# Fitting a helical minibinder to a cyclodiphosphate synthase

A phenylalanine on a helix, near a stretch of strand and several loops, marks this site on 2-C-methyl-D-erythritol 2,4-cyclodiphosphate synthase from Parabacteroides distasonis. A 73-residue minibinder meets it with its second and third helices.

Target sequence: MKIRVGFGYDVHALVPDRELWLGGIKIEHTLGLLGHSDADVLIHAICDALLGAANMRDIGYHFPDTAGEYKNIDSKILLRDTMRLLREAGYELGNIDATVAAERPKLNPHIPLMKKTLAEVMNVDEEDISIKATTTEKLGFTGRQEGISAYATVLIQRMGS

Starting binder: MTPREESARQIRLAERDLAEFPSHPSYDFLYRIHGHIKRAFQNADGSRELQAGADALFSRHAELAQEFVRRNQ

This is the structural model for those sequences.
């Protein structure tokens, strides 16, 4: 059985008057992430990791922000489509290990719902999704609350080996 | 081109676009600038100088983005 690894990274700026979406759920906060979609930085990092593991380039290649159909799109739809591409190529998820770097808001209370939501979207076992939250101890754009970043590592494997 | 050379190139593109943004403000322009800064970080290859440069550009971009969002609510 051939196992493949993928890595994804994403970052978005925080702005006022936008909803904050992370891990497929809405989190109450004074700032939200700026982007063409709902700017769910965790989902985007996971998509990039999945696509990377499958040697399918990145999220921007498959879902270009110049396409009107992806304007204001819910990133859970992008994740569902990414899993479809993976499965069509004969891959299934092994596991996910992801980290969100944010000074505010506190993310730990939200992690269980993120895992449940993502597992439902991906049609995978919740136990295969690990999400961690960290601060950068007030360093850089994260510490200044100017943006949130996310990192994801995934394993995928061929189905039916 | 090495990752650090690519990072420096992305920094120069972000600097150019940040200077031009006030003349032609738009969400698409903000997203392009964002992409250059992200790629600058992705390719910094452990360079503290490139990381600091990208971080400073992120701060400038965040400020312009917040001003633009307020004006275009």
């Amino acid at each position: 059985m051939k196992i493949r690894v993928g890595f994804g990274y994403d970052v978005h700026a925080l702005v006022p008057d936008r909803e904050l979406w992370l891990g497929g759920i809405k989190i109450e906060h004074t700032l939200g992430l700026l982007g063409h979609s709902d700017a769910d930085v965790l989902i985007h990092a996971i998509c990039d990791a999945l696509l990377g593991a499958a040697n399918m380039r990145d999220i921007g290649y498959h879902f270009p922000d110049t396409a009107g159909e992806y304007k204001n799109i819910d990133s859970k739809i992008l994740l569902r489509d990414t899993m479809r591409l993976l499965r069509e190529a004969g891959y299934e998820l092994g596991n996910i290990d992801a980290t969100v770097a944010a000074e505010r808001p506190k993310l730990n209370p939200h992690i269980p719902l993120m895992k449940k939501t993502l597992a439902e979207v991906m049609n995978v076992d919740e136990e295969d999704i690990s999400i961690k939250a960290t601060t950068t101890e007030k360093l850089g754009f994260t510490g200044r609350q100017e943006g949130i970043s996310a990192y994801a590592t995934v394993l995928i494997q061929r189905m039916g080996s | 081109m090495t990752p650090r050379e690519e990072s420096a190139r992305q920094i120069r593109l972000a600097e150019r676009d940040l200077a031009e943004f006030p003349s032609h403000p738009s969400y698409d322009f903000l997203y392009r600038i964002h992409g250059h800064i992200k790629r600058a970080f992705q390719n910094a290859d452990g360079s503290r100088e490139l990381q600091a440069g990208a971080d400073a550009l992120f701060s400038r971009h965040a400020e312009l983005a917040q001003e633009f969002v307020r004006r275009n609510q």

All structures here are predicted, and each effect reflects a computed interface score rather than a measurement.

## The central patch and neighboring loops

Binder Phe58, on helix 3, lies against target Val11, Ala13, Phe141, Glu146 and Gly147. What does F58M do?

It brings a slight predicted loss, so the starting design remains the running best. Methionine keeps the hydrophobic partners but misses Glu146 and Gly147, suggesting that a broad ring fills this patch better.

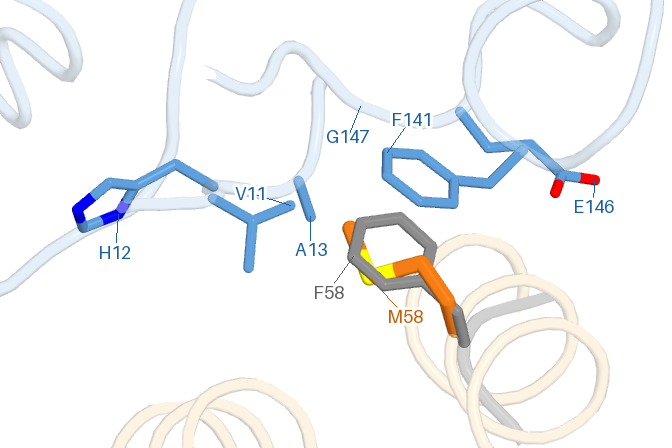
F58M, with the old side chain gray, the new one orange, and target residues including Val11, Phe141 and Glu146 blue. Dashes in these pictures mark polar contacts in a single prediction; the text counts only contacts that most of the models share.

On helix 2, binder Tyr31 touches target Leu34, Gly35 and His36. On helix 3, Gln66 hydrogen-bonds to the target's Leu14 backbone and touches Val15 and Pro16. How does Y31S/Q66V fare?

The score is essentially unchanged, and neither change is kept. Ser31 hydrogen-bonds to His36, while Val66 retains only the packing. New bonds from binder Tyr27 to the target's Gly35 and His36 backbone may offset the losses.

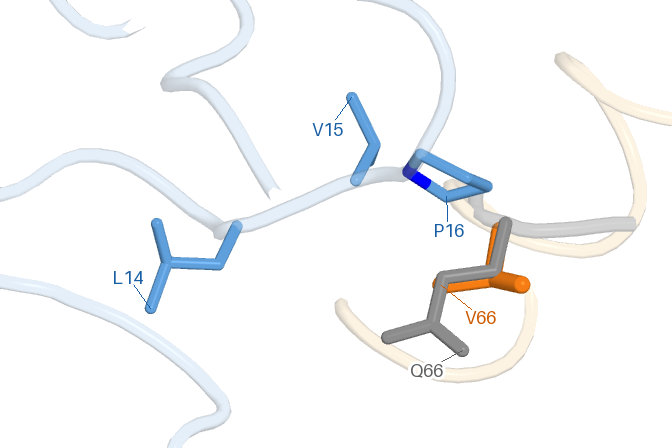
Q66V beside target Leu14, Val15 and Pro16.

What about Y31T/A65W, which replaces the same tyrosine along with Ala65, a helix 3 residue that grazes target Val15 and Leu34?

This mutant is far inferior by the score and is dropped. It cannot be placed reliably on the target. Tryptophan may be too bulky here, but either change could be responsible.

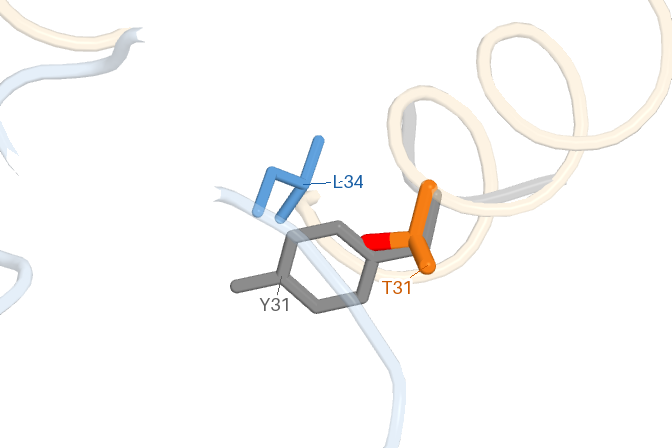
Y31T near target Leu34, with the old binder laid onto the new pose.

Binder Ala62, on helix 3, rests against target Glu146. Does A62N make a difference?

It is computed to be neutral, and alanine stays. Asn62 hydrogen-bonds to the backbone of target Leu14 and Glu146, but binder Gln66 loses its own bond to Leu14, so the effects may cancel.

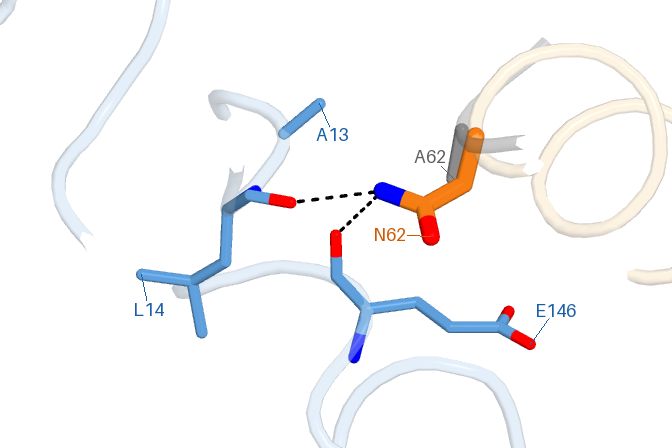
A62N among target Ala13, Leu14 and Glu146.

## Around the charged residues

Binder Ser59, also on helix 3, hydrogen-bonds to target Glu146. What follows from S59H?

A slight predicted gain makes this the running best. Histidine preserves the bond and also lies against target Arg144 and Glu146, perhaps benefiting from its longer reach.

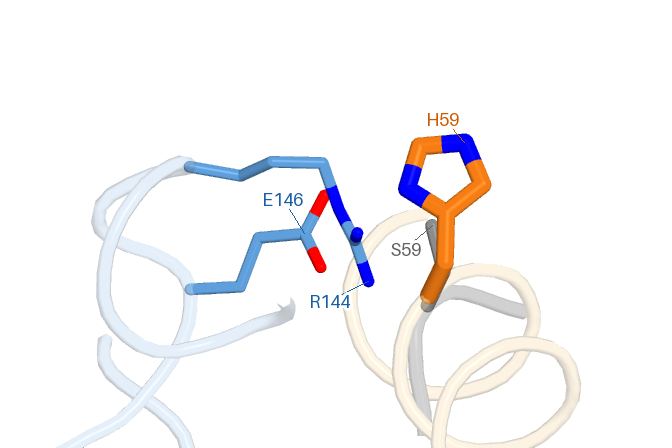
S59H beside target Arg144 and Glu146.

From helix 2, binder Lys38 forms a salt bridge with target Asp10 and touches Tyr9 and Val11. How does K38M compare?

The mutant is expected to be a weaker binder, so lysine stays. Methionine touches the same residues but cannot pair with the negative charge of Asp10. That is the likely cause, although some contacts elsewhere also disappear.

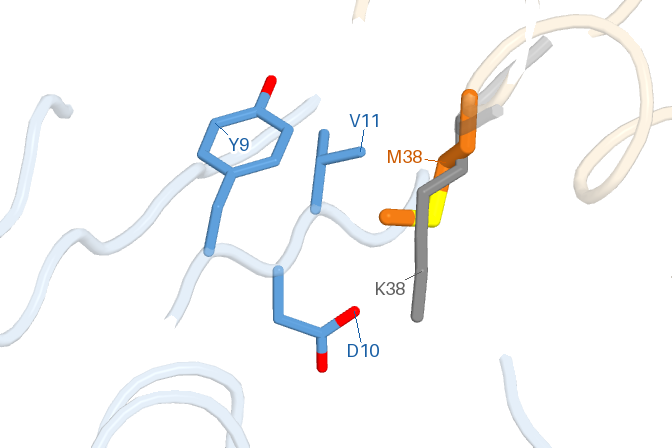
K38M against target Tyr9, Asp10 and Val11.

Binder His61, on helix 3, only brushes target Ala13. What is the effect of H61M?

The score holds about level, and the change is set aside. Methionine makes equally little contact with Ala13, suggesting that this position contributes little.

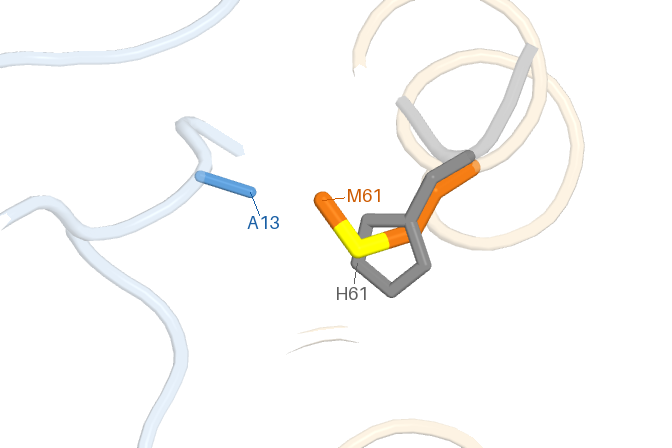
H61M near target Ala13.

Binder Asp55, on helix 3, touches target Gly140, hydrogen-bonds to the Phe141 backbone, and holds Arg144 through a salt bridge and a bond from its own backbone. What happens with D55W?

A large predicted loss rules it out, and no dependable arrangement of the complex emerges. A bulky, uncharged ring probably cannot substitute for a small carboxylate that serves both backbone and arginine.

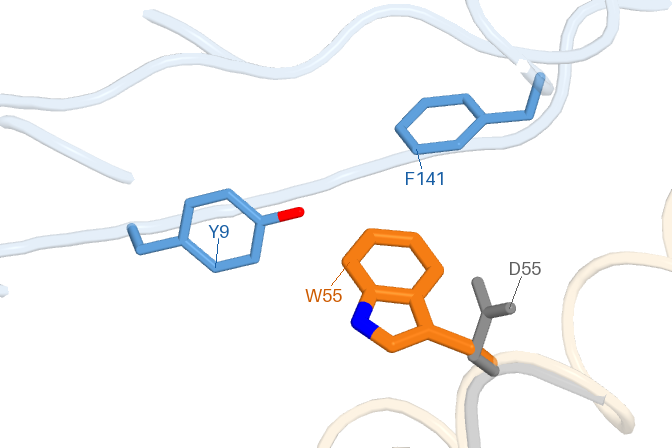
D55W near target Tyr9 and Phe141, with the old binder laid onto the new pose.

## The target's strand and loop backbones

Binder Phe58 covers the patch around target Phe141, while binder Gln66 meets the loop from Leu14 to Pro16. How does F58M/Q66R perform?

The pair is computed to be unfavorable and is discarded. Met58 keeps only Phe141, whereas Arg66 preserves glutamine's contacts and adds a bond to the target's Gln145 backbone. The earlier result for F58M alone suggests that losing the ring accounts for at least part of this.

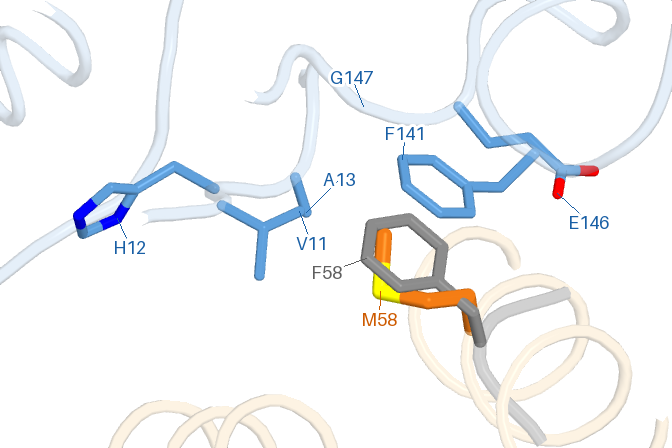
F58M amid target Val11, Ala13, Phe141 and Glu146.

Binder His34, on helix 2, touches target Val11 and hydrogen-bonds to its backbone. Where does H34I lead?

It is superior by the score and becomes the running best. Isoleucine loses the bond and scarcely reaches Val11, while binder Leu30 gains contact with target Leu34. These contacts do not clearly explain the gain, though histidine may have fitted awkwardly.

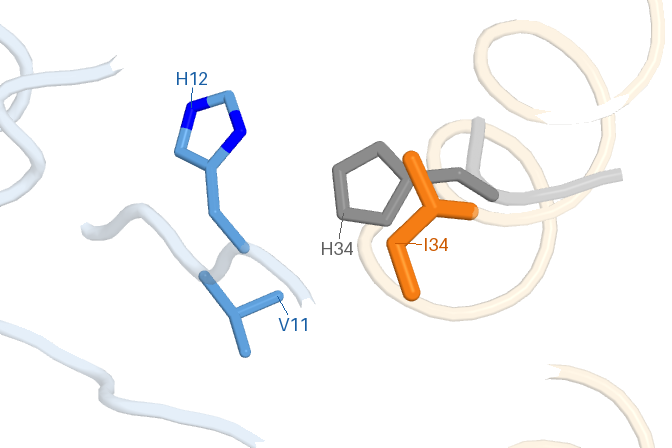
H34I beside target Val11 and His12.

Binder His59 lies against target Arg144 and Glu146, bonding to the latter. What does the reversal H59S do?

No appreciable difference is predicted, and histidine stays. Serine still bonds to Glu146, so the ring's extra contact appears to be worth little.

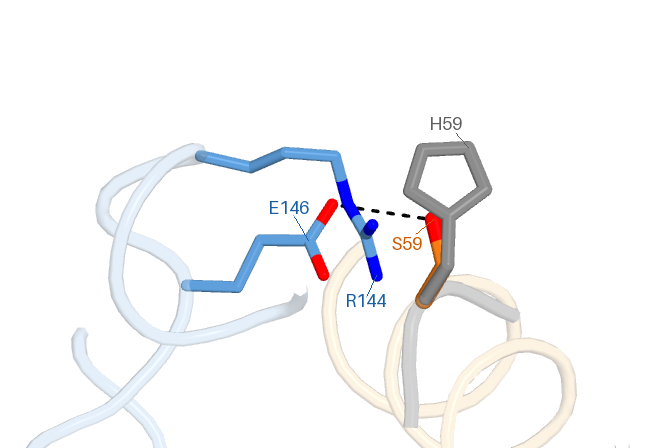
H59S near target Arg144 and Glu146.

Binder Ile34 skims target Val11, and binder Gln66 still bonds to the target's Leu14 backbone beside Val15 and Pro16. What comes of I34N/Q66R?

This mutant is expected to be a stronger binder, and both changes enter the running best. Asn34 hydrogen-bonds to the Val11 backbone, while Arg66 keeps the loop packing and bridges the backbones of target Leu14 and Gln145. A compact amide and a long hydrogen-bond donor plausibly suit these sites, but their contributions cannot be separated.

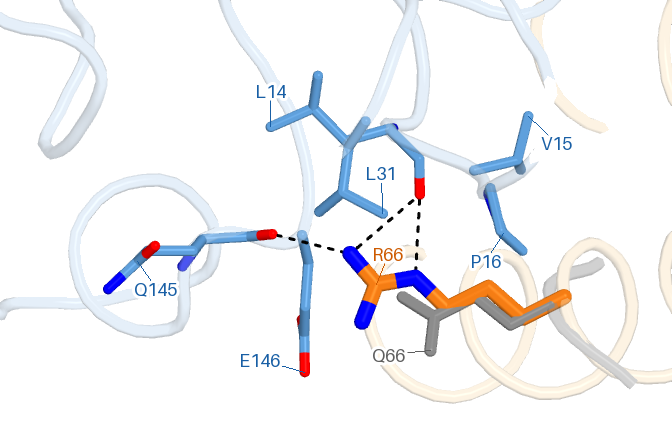
Q66R among target Leu14, Val15, Pro16 and Gln145.

In this new background, binder His59 touches and bonds to target Glu146 alone. How does H59S fare here?

The two designs are about equal by the score, so His59 remains. Serine again supplies the Glu146 bond, which may be most of what this position offers.

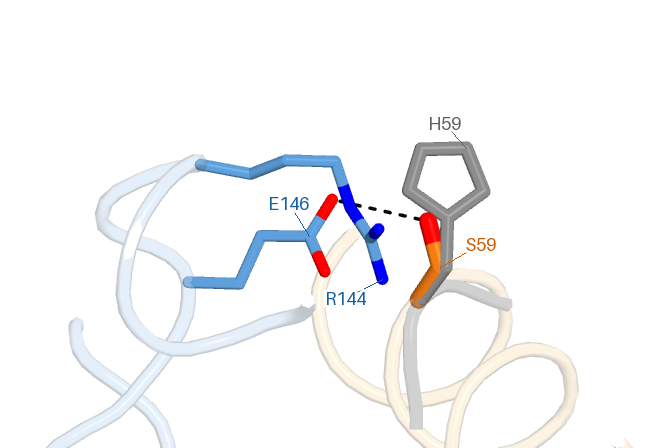
H59S with target Arg144 and Glu146.

## The rim and the polar contacts within it

Binder Gln73, in the terminal loop, hardly reaches target Asp17. Does Q73N matter?

Its computed effect is negligible, and it is not retained. Asparagine settles against Asp17, but contact from a presumably mobile chain end may add little.

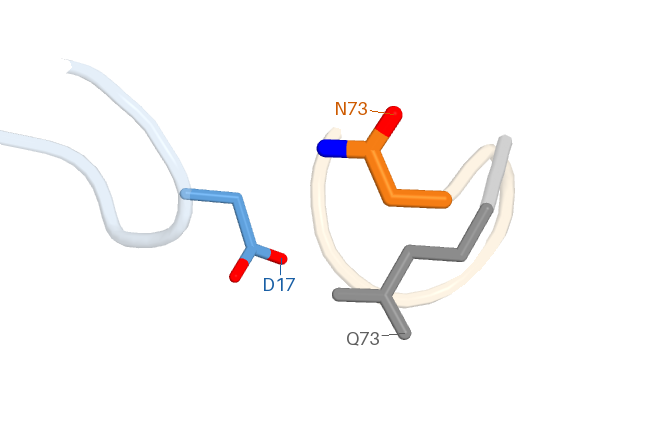
Q73N beside target Asp17.

Binder Asn34 bonds to the target's Val11 backbone, and binder His59 to target Glu146. What results from N34H/H59A?

The predicted loss is large, and the running best stands. His34 keeps the backbone bond and touches target Val11 and His12, while Ala59 loses the Glu146 bond and most of its contact. Crowding at position 34, the missing bond at 59, or both could be responsible.

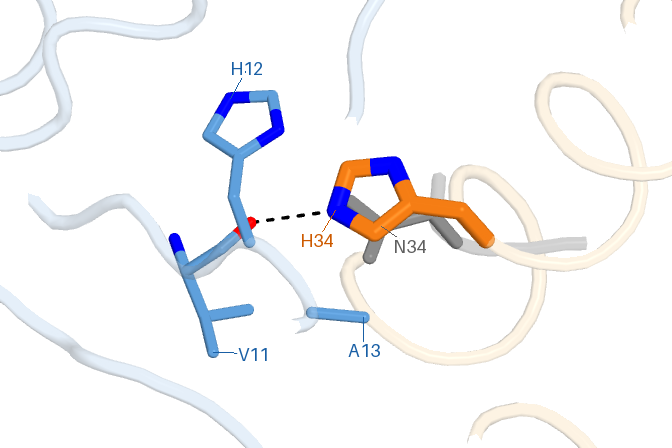
N34H against target Val11, His12 and Ala13.

Binder Gln42, on helix 2, leans on target Tyr9. How does Q42N compare?

It is predicted to be neutral, and glutamine stays. The shorter amide still reaches Tyr9, which probably explains the tolerance.

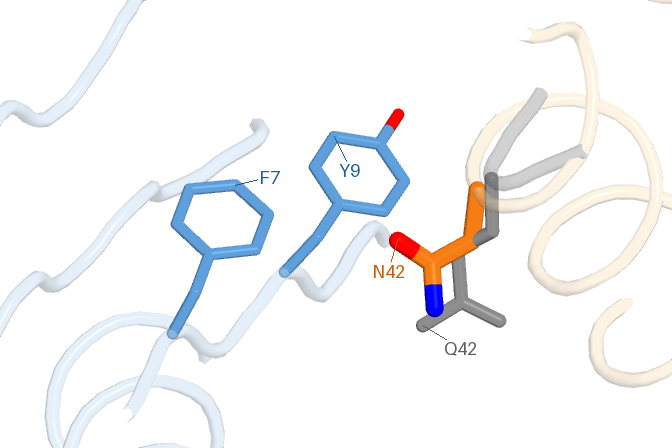
Q42N near target Phe7 and Tyr9.

## The whole interface

The best design overall carries H34N/S59H/Q66R. It is far superior to the start by the score, and its interface is predicted with confidence.

Final binder: MTPREESARQIRLAERDLAEFPSHPSYDFLYRINGHIKRAFQNADGSRELQAGADALFHRHAELAREFVRRNQ

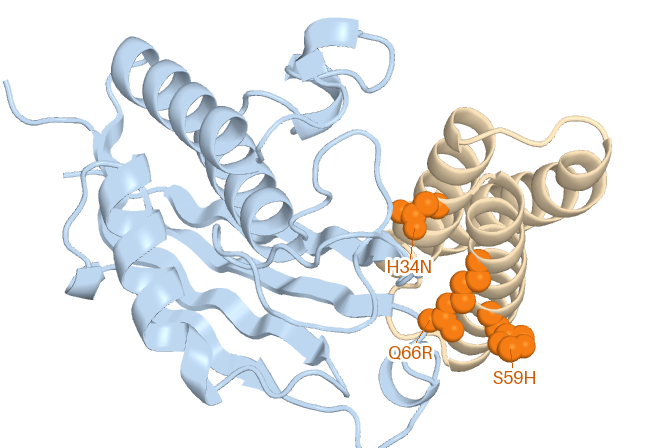
The final complex, with the target pale blue, the binder pale orange and side chains that differ from the start as orange spheres.

The predictions favor an aromatic center flanked by complementary charges. Binder Phe58 covers target Val11, Ala13 and Phe141, while binder Lys38 pairs with target Asp10 and binder Asp55 with target Arg144.

Around this center, they favor hydrogen bonds to the target's backbone from binder Asn34 and Arg66, whose benefit appears as a pair. Position 59 seems to suit a side chain that bonds to target Glu146, with histidine and serine nearly equivalent. The changes tried at binder positions 42, 61, 62 and 73 make little difference.

The predictions argue against methionine at 38 or 58, tryptophan at 55, and the combinations Y31T/A65W and N34H/H59A. Histidine at 34 is also disfavored: it is inferior by the score to an isoleucine that makes almost no contact, so a modelled hydrogen bond alone is not a reason to keep a side chain.